Engineer: What surface does this binder cover on its target, the pyridoxamine 5'-phosphate oxidase N-terminal domain-containing protein from Actinomycetes?

The target sequence is: MTADHLATHARDLLAANRYLTLGTVDPDGRPWTTPVYFASAGLREFYWTSQTDALHSRNLAERPQVSLVVFDSTVLPFHGRAVYATATASELAGEELDRGLRAYPARGDRNAVALTRDDVTGPSPYRLYRATATDVWVLCPRPPRQPCPLHAIDRDHRARVDLDAAPAPGGG

The starting design, an 82-residue minibinder, is: MSEKEEAEAYVAYLMGFARVVVKQGWMTLREALEEILRRAREKIKNEEHQRAALRKLARDHREFLRKNGLSTSSVEDLIRAV

Backbone model:
């Protein structure tokens, strides 16, 4: 029960938001944060396009361990909602690029057109990237200033999403 | 690489940029064409190579829009001016 509710909450948040904020580490060991326009495949795979010369692209080429957050900045205080992940990121090539291009369709946004291989290879400055999550959390849902229903904790806390036990309702 | 070859490589780079920013909805059709023409004028110093690059960018951009079912009406004036 609780795993299904947390996974559903995470999926809803990913569907409702256009950007994730990516955390990478630069050559000096300093954190670097970058919002990217993304698509997800389930809760494990997050795709975006970026130029290869961007600092976050160069950072993850050397240090592929990354973090990310998707949060709704429009909510009132005490109504926070977010998805967090730790992940390994890479530039996609070969068959993984083909798979990523199918998973990274235009997200129902007005006038969006699907990318093709030529858009993200060769002379193009852009590539397709994927983060594959190792762990995912949500900010545990709770009524404002009340204990969470799932854990009886009366403060903000992260609840781990069980990626192996989360069934897909209706086949997905 | 010759100056001509460098200009041609830059045109290919600019078209890759334009396709992605338009397809992702980050720039309008007009903004993307204006930007790639501006960058070509700025970077390609030889006048004959620059003129050829601008014309190729305009033609390739129009074809990109047509192939992807995007209207060319918002950029026809820019294409003709090149």

Analyst: It covers a patch made mostly of loops, with helical aspartates D118 and D119, strand tyrosines Y37 and Y126, and nonpolar surface from V113, L115, P123 and P125. The binder lays its first helix and the following loop across them. All structures and outcomes here are computed predictions, plausible but unconfirmed by measurement.

Engineer: With the starting design as the baseline, what does A12G+G16A+V20A+W26Y do?

Analyst: Predicted binding is greatly reduced. In the baseline, binder A12 rests on target P123, V20 on D119 and Y126, and W26 on Y37 and Y126, while G16 grazes the surface. The mutant has no reliable placement. Shrinking three contacting side chains may loosen the fit, but no single change can be blamed.

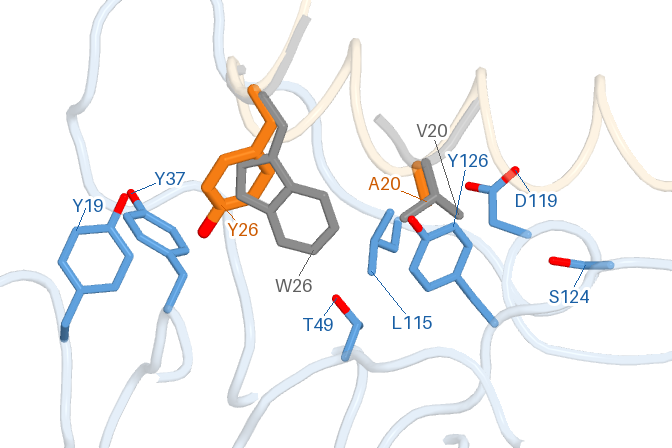
W26Y and V20A are overlaid on the baseline pose near target Y37, D119 and Y126, with old side chains gray, new ones orange and target residues blue. The close-ups each come from a single predicted structure, whose polar contacts are dashed; the discussion ignores those that don't recur across predictions.

Engineer: What about F17I+V20R+Q24K+W26Q?

Analyst: It comes out far behind in the prediction, with no dependable pose. Binder F17, V20 and W26 normally gather around target Y126, and binder Q24 hydrogen-bonds to target Y104. Bringing charged and polar groups into that largely nonpolar cluster probably disrupts it.

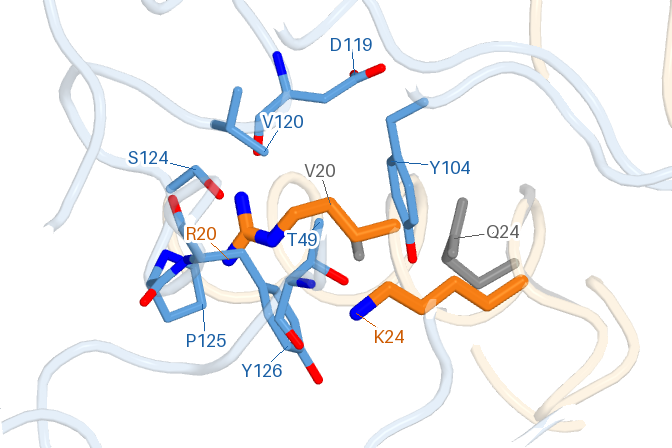
Q24K and V20R are overlaid on the baseline pose beside target Y104, D119 and Y126.

Engineer: And W26S alone?

Analyst: The predicted effect is strongly negative. From the loop after helix 1, the binder's tryptophan lies against target Y37 and Y126. With serine, no clear binding mode emerges, which suggests that the broad indole ring supplies packing a small hydroxyl side chain cannot replace.

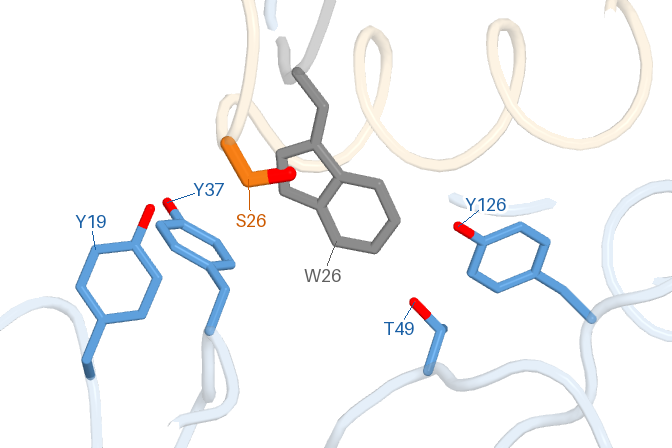
W26S is shown with target Y19, Y37, T49 and Y126.

Engineer: How does R19V+V21A+K23T+Q24D fare?

Analyst: It is a much poorer predicted binder. Baseline R19 and K23 form salt bridges with target D119, V21 touches target Y126, and Q24 bonds to target Y104. The mutant's contacts are uncertain, but removing two positive charges and adding a negative one plausibly suits this acidic patch badly.

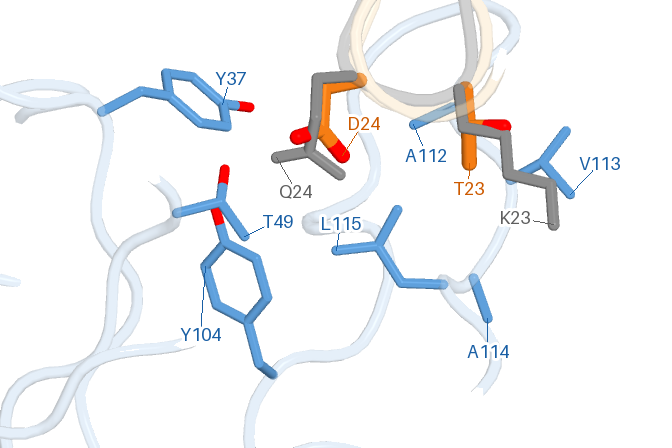
Q24D and K23T are overlaid on the baseline pose near target Y104, V113 and L115.

Engineer: What happens with Y13E+R19L+V20M+K23L?

Analyst: The calculation heavily disfavors it and settles on no pose. Leucines cannot keep the salt bridges to target D119, glutamate replaces the ring lying on target P125, and methionine lengthens the side chain facing target Y126. Any of these could contribute.

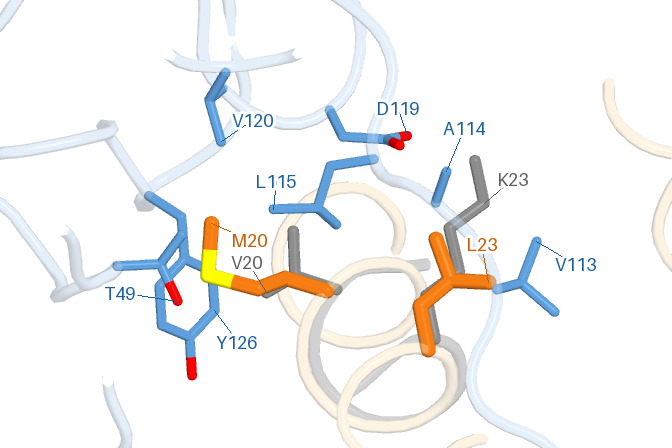
K23L and V20M are overlaid on the baseline pose by target L115, D119 and Y126.

Engineer: What does K23M do by itself?

Analyst: Predicted binding is sharply reduced. Binder K23 lies along target V113 and L115, makes a backbone-to-backbone hydrogen bond with V113, and pairs its charge with D119. Methionine is similarly long and flexible, yet the mutant cannot be placed reliably, so the charged tip probably matters.

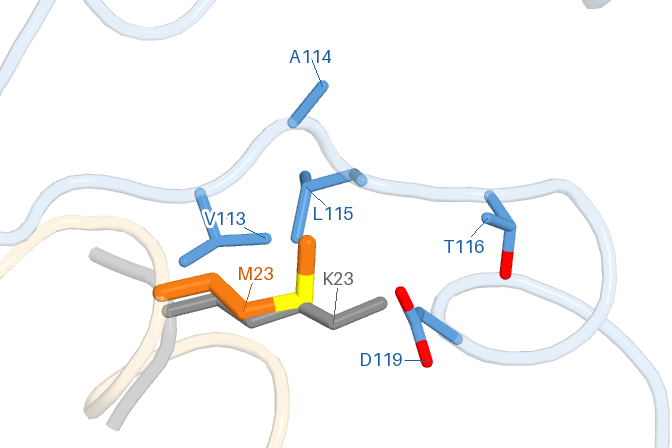
K23M is overlaid on the baseline pose among target V113, L115 and D119.

Engineer: And A12G+Y13K+R19V+K23R?

Analyst: That falls far behind in the prediction, without a trustworthy pose. Position 23 stays positive, but valine cannot reproduce binder R19's salt bridge to target D119 or its hydrogen bond to the D118 backbone. The side chains covering target P123 and P125 change too, so arginine at 23 cannot be judged separately.

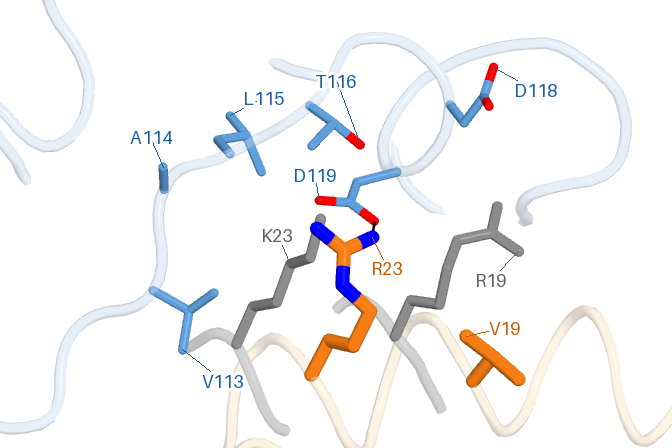
K23R and R19V appear with target V113, L115, D118 and D119.

Engineer: What is the effect of A7I?

Analyst: Predicted binding is improved, and this mutant becomes the baseline. Position 7 is in the binder's first helix, where neither alanine nor isoleucine makes lasting contact with the target. Elsewhere, binder Q24 loses its packing against target L115. The contacts do not explain the gain.

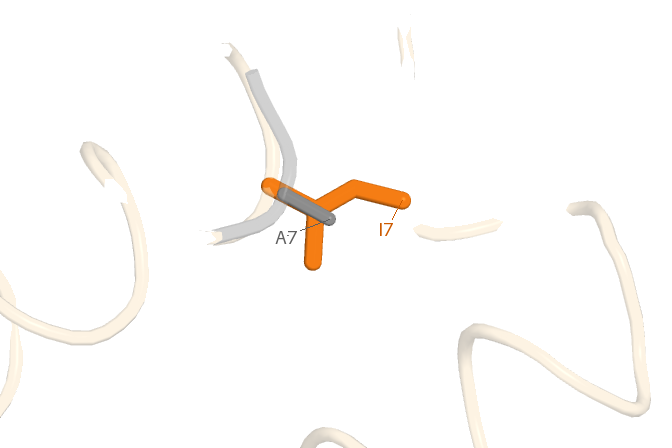
A7I is shown with no target residue near enough to draw.

Engineer: On that baseline, what about G16T+G25H+T28D+E31A?

Analyst: The predicted effect is large and negative, leaving the pose unresolved. Binder G16 skims target D119 and S124 through Y126, and G25 skims target G108 and D109; T28 and E31 have no persistent contact. Replacing the glycines could crowd the interface or strain the loop, though neither change is isolated here.

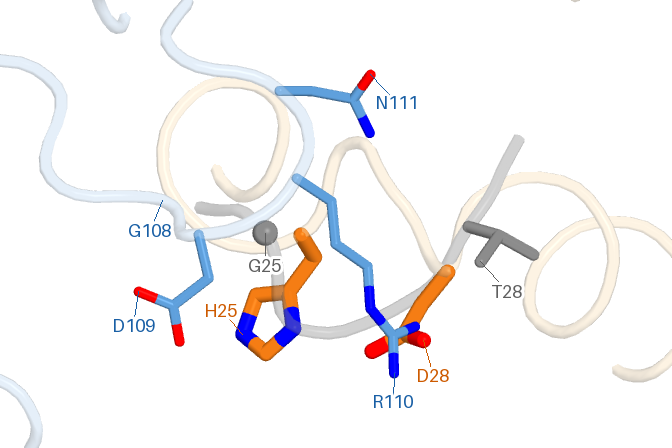
G25H and T28D are overlaid on the baseline pose near target G108, D109, R110 and N111.

Engineer: How does L70F compare?

Analyst: It is a far poorer predicted binder. Binder L70, in a later loop, sits against target V113, a contact phenylalanine does not maintain. Binder F17 also loses target Y126, while R19 and K23 lose hydrogen bonds to the target backbone at D118 and A114, respectively. The bulkier ring may shift how the whole binder sits.

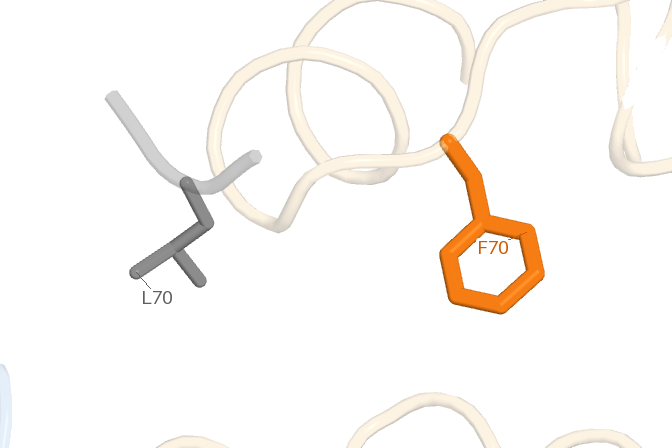
L70F is shown with the earlier binder overlaid on the new pose and no target residue within drawing range.

Engineer: What about A12F+Y13F+E31F+L70A?

Analyst: It is strongly disfavored by the calculation, with no convincing placement. A large ring replaces the alanine against target P123, the ring on target P125 loses its hydroxyl, and the leucine reaching target V113 is shortened. Crowding and lost packing are both possible, and the part played by E31F in helix 2 is unknown.

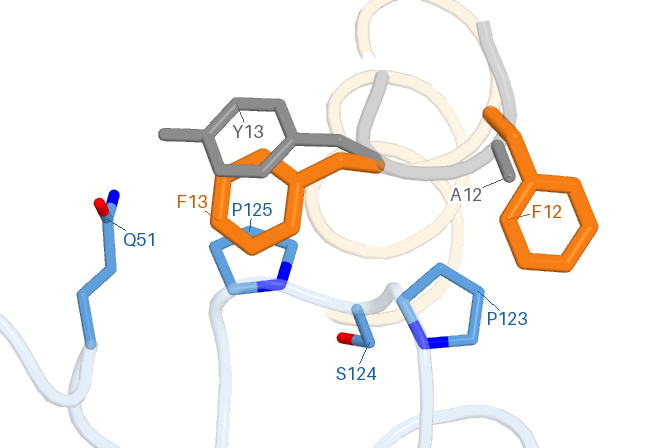
Y13F and A12F are overlaid on the baseline pose beside target Q51, P123, S124 and P125.

Engineer: And F17K+R19K+W26F+M27A?

Analyst: Predicted binding is much reduced, and the new contacts cannot be assigned. Binder position 19 stays positive and 26 stays aromatic, but both shrink, and lysine replaces the phenyl ring against target P125 and Y126. Binder M27 has no regular contact to lose. Poorer packing around target Y126 is one plausible cause.

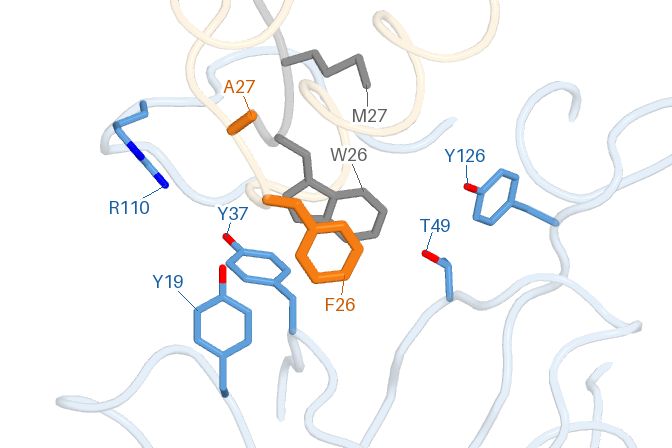
W26F and M27A appear with target Y37, R110 and Y126.

Engineer: What does K4E+L29Q+E47P+A81E do?

Analyst: It comes out ahead in the prediction, so all four changes join A7I in the baseline. Binder position 29, in helix 2, brushes target N111 before and after. The others, in helices 1, 3 and 4, make no sustained target contact. Proline might steady the start of helix 3, or surface charge might matter, but the contacts offer no explanation and no change earns individual credit.

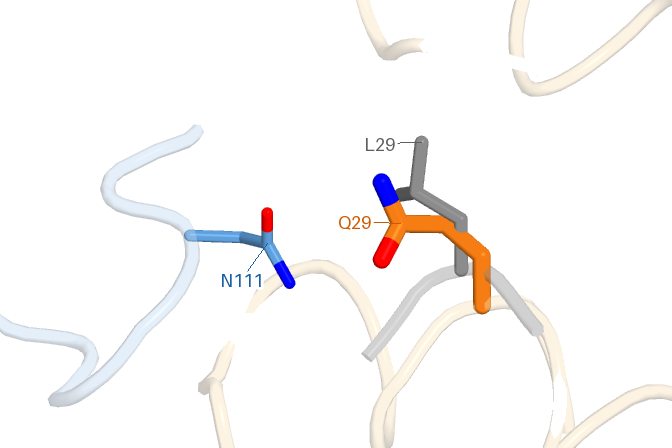
L29Q is shown beside target N111.

Engineer: From there, what about G25W?

Analyst: The predicted effect is severely negative. Binder G25, just past helix 1, now lightly touches target R110 and N111, and with tryptophan the pose becomes uncertain. Together with the earlier mutant containing G25H, this suggests the turn lacks room for a ring or needs glycine's backbone freedom.

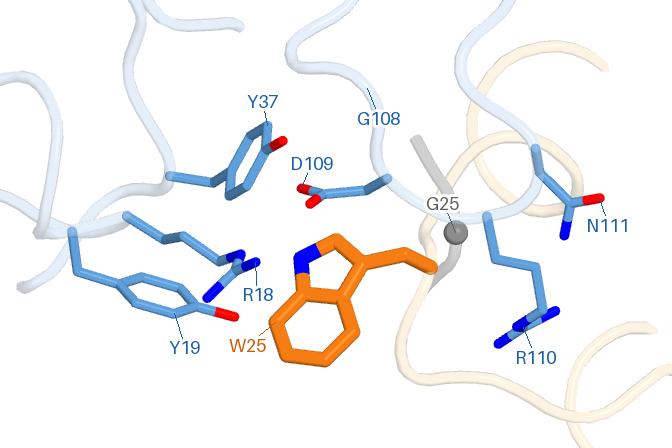
G25W appears with target R18, Y19, Y37 and G108 through N111.

Engineer: How does A12I+Y13L+V20Q+M27F fare?

Analyst: It lands far behind in the prediction and lacks a credible pose. Baseline V20 nestles against target L115, D119 and Y126, where a longer, polar glutamine may fit poorly. The side chains on target P123 and P125 also change, as does binder M27 near target N111, so the cause stays open.

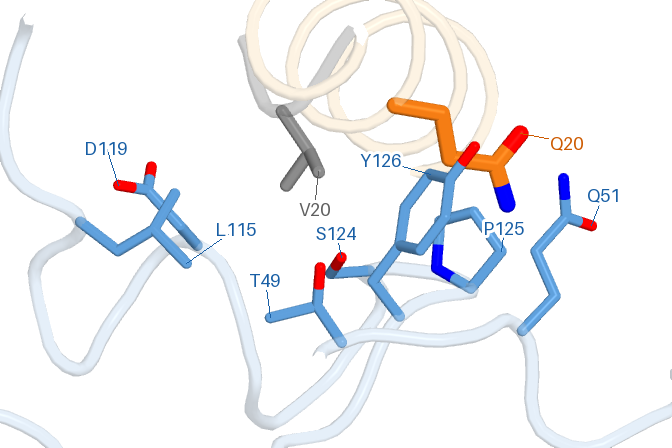
V20Q is overlaid on the baseline pose among target L115, D119 and Y126.

Engineer: And N46D?

Analyst: Predicted binding is essentially unchanged, and the baseline keeps asparagine. Neither residue at this binder loop position holds a target contact, which may be why the charge is tolerated. Binder V22 gains packing against target N111, without evident benefit.

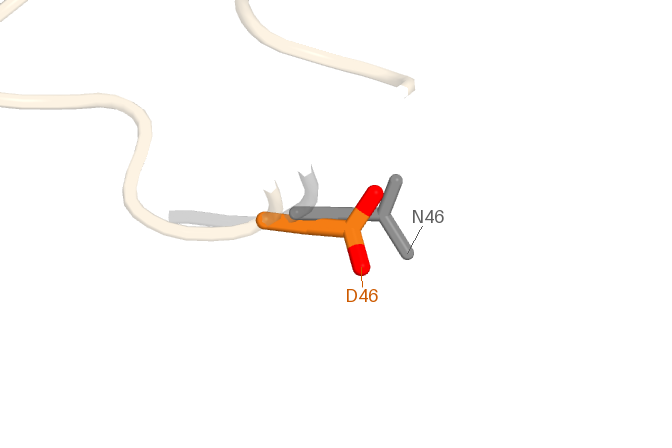
N46D is shown with no target residue close enough to include.

Engineer: What happens with H61F?

Analyst: It comes out about level in the prediction and is not carried forward. Neither histidine nor phenylalanine at this site in binder helix 3 engages the target consistently, so the ring's polarity seems to matter little.

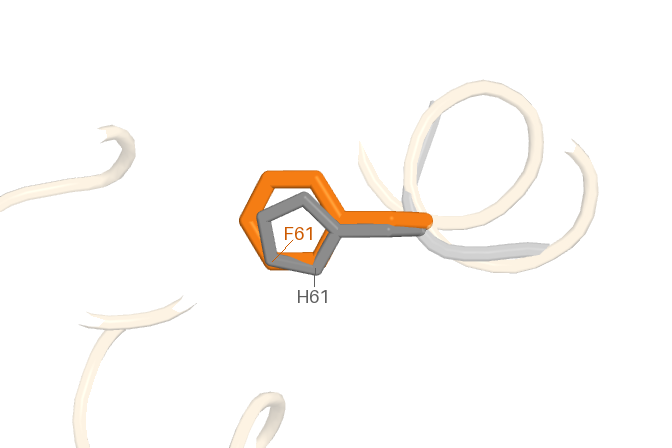
H61F appears without any target residue in drawing range.

Engineer: What about Y13V+V20Y+E31K+N68Q?

Analyst: The calculation disfavors it by a wide margin and yields no firm pose. Valine offers target P125 less surface, tyrosine may overfill the space by target L115, D119 and Y126, and glutamine lengthens the helix 3 residue touching target V113. Binder position 31 also reverses charge. These effects cannot be separated.

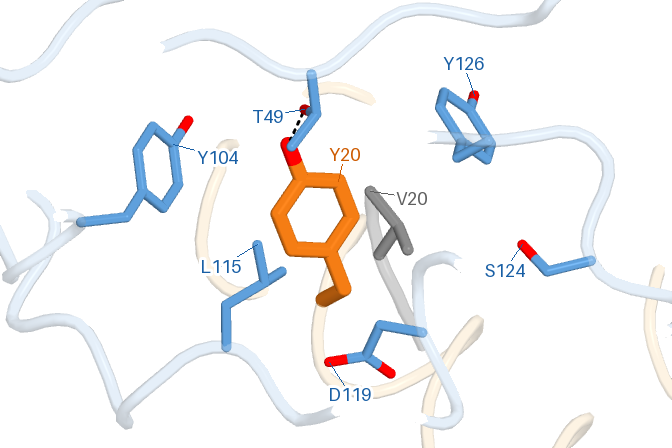
V20Y is shown with target Y104, L115, D119 and Y126.

Engineer: Which design is best overall?

Analyst: The one carrying K4E+A7I+L29Q+E47P+A81E, a better predicted binder than the start, with a confidently modelled interface. Its sequence is: MSEEEEIEAYVAYLMGFARVVVKQGWMTQREALEEILRRAREKIKNPEHQRAALRKLARDHREFLRKNGLSTSSVEDLIREV

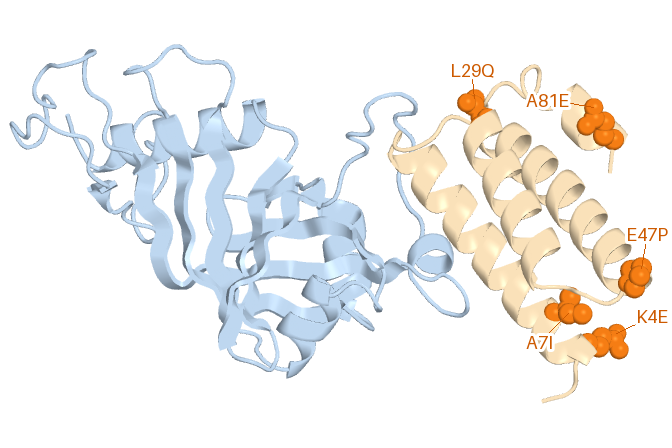
The whole final complex shows the target in pale blue and the binder in pale orange, with side chains that differ from the start as orange spheres.

Engineer: So what does this target want from a binder?

Analyst: The predictions favor a helix combining nonpolar packing with positive charge. Single changes give the clearest support for a large aromatic at binder W26 against target Y37 and Y126, lysine at binder 23 reaching target D119, leucine at binder 70 against target V113, and glycine at binder 25.

Combined changes more tentatively favor keeping the binder's small A12 and G16, aromatic Y13 and F17 on target P125, compact V20 and V21 on target Y126, positive R19 by the target aspartates, and hydrogen-bonding Q24 at target Y104. The predicted gains come from positions with little or no target contact. What to avoid, on these predictions, is removing the charge facing target D119, stripping the packing around target Y126, or putting bulky rings at binder positions 25 and 70.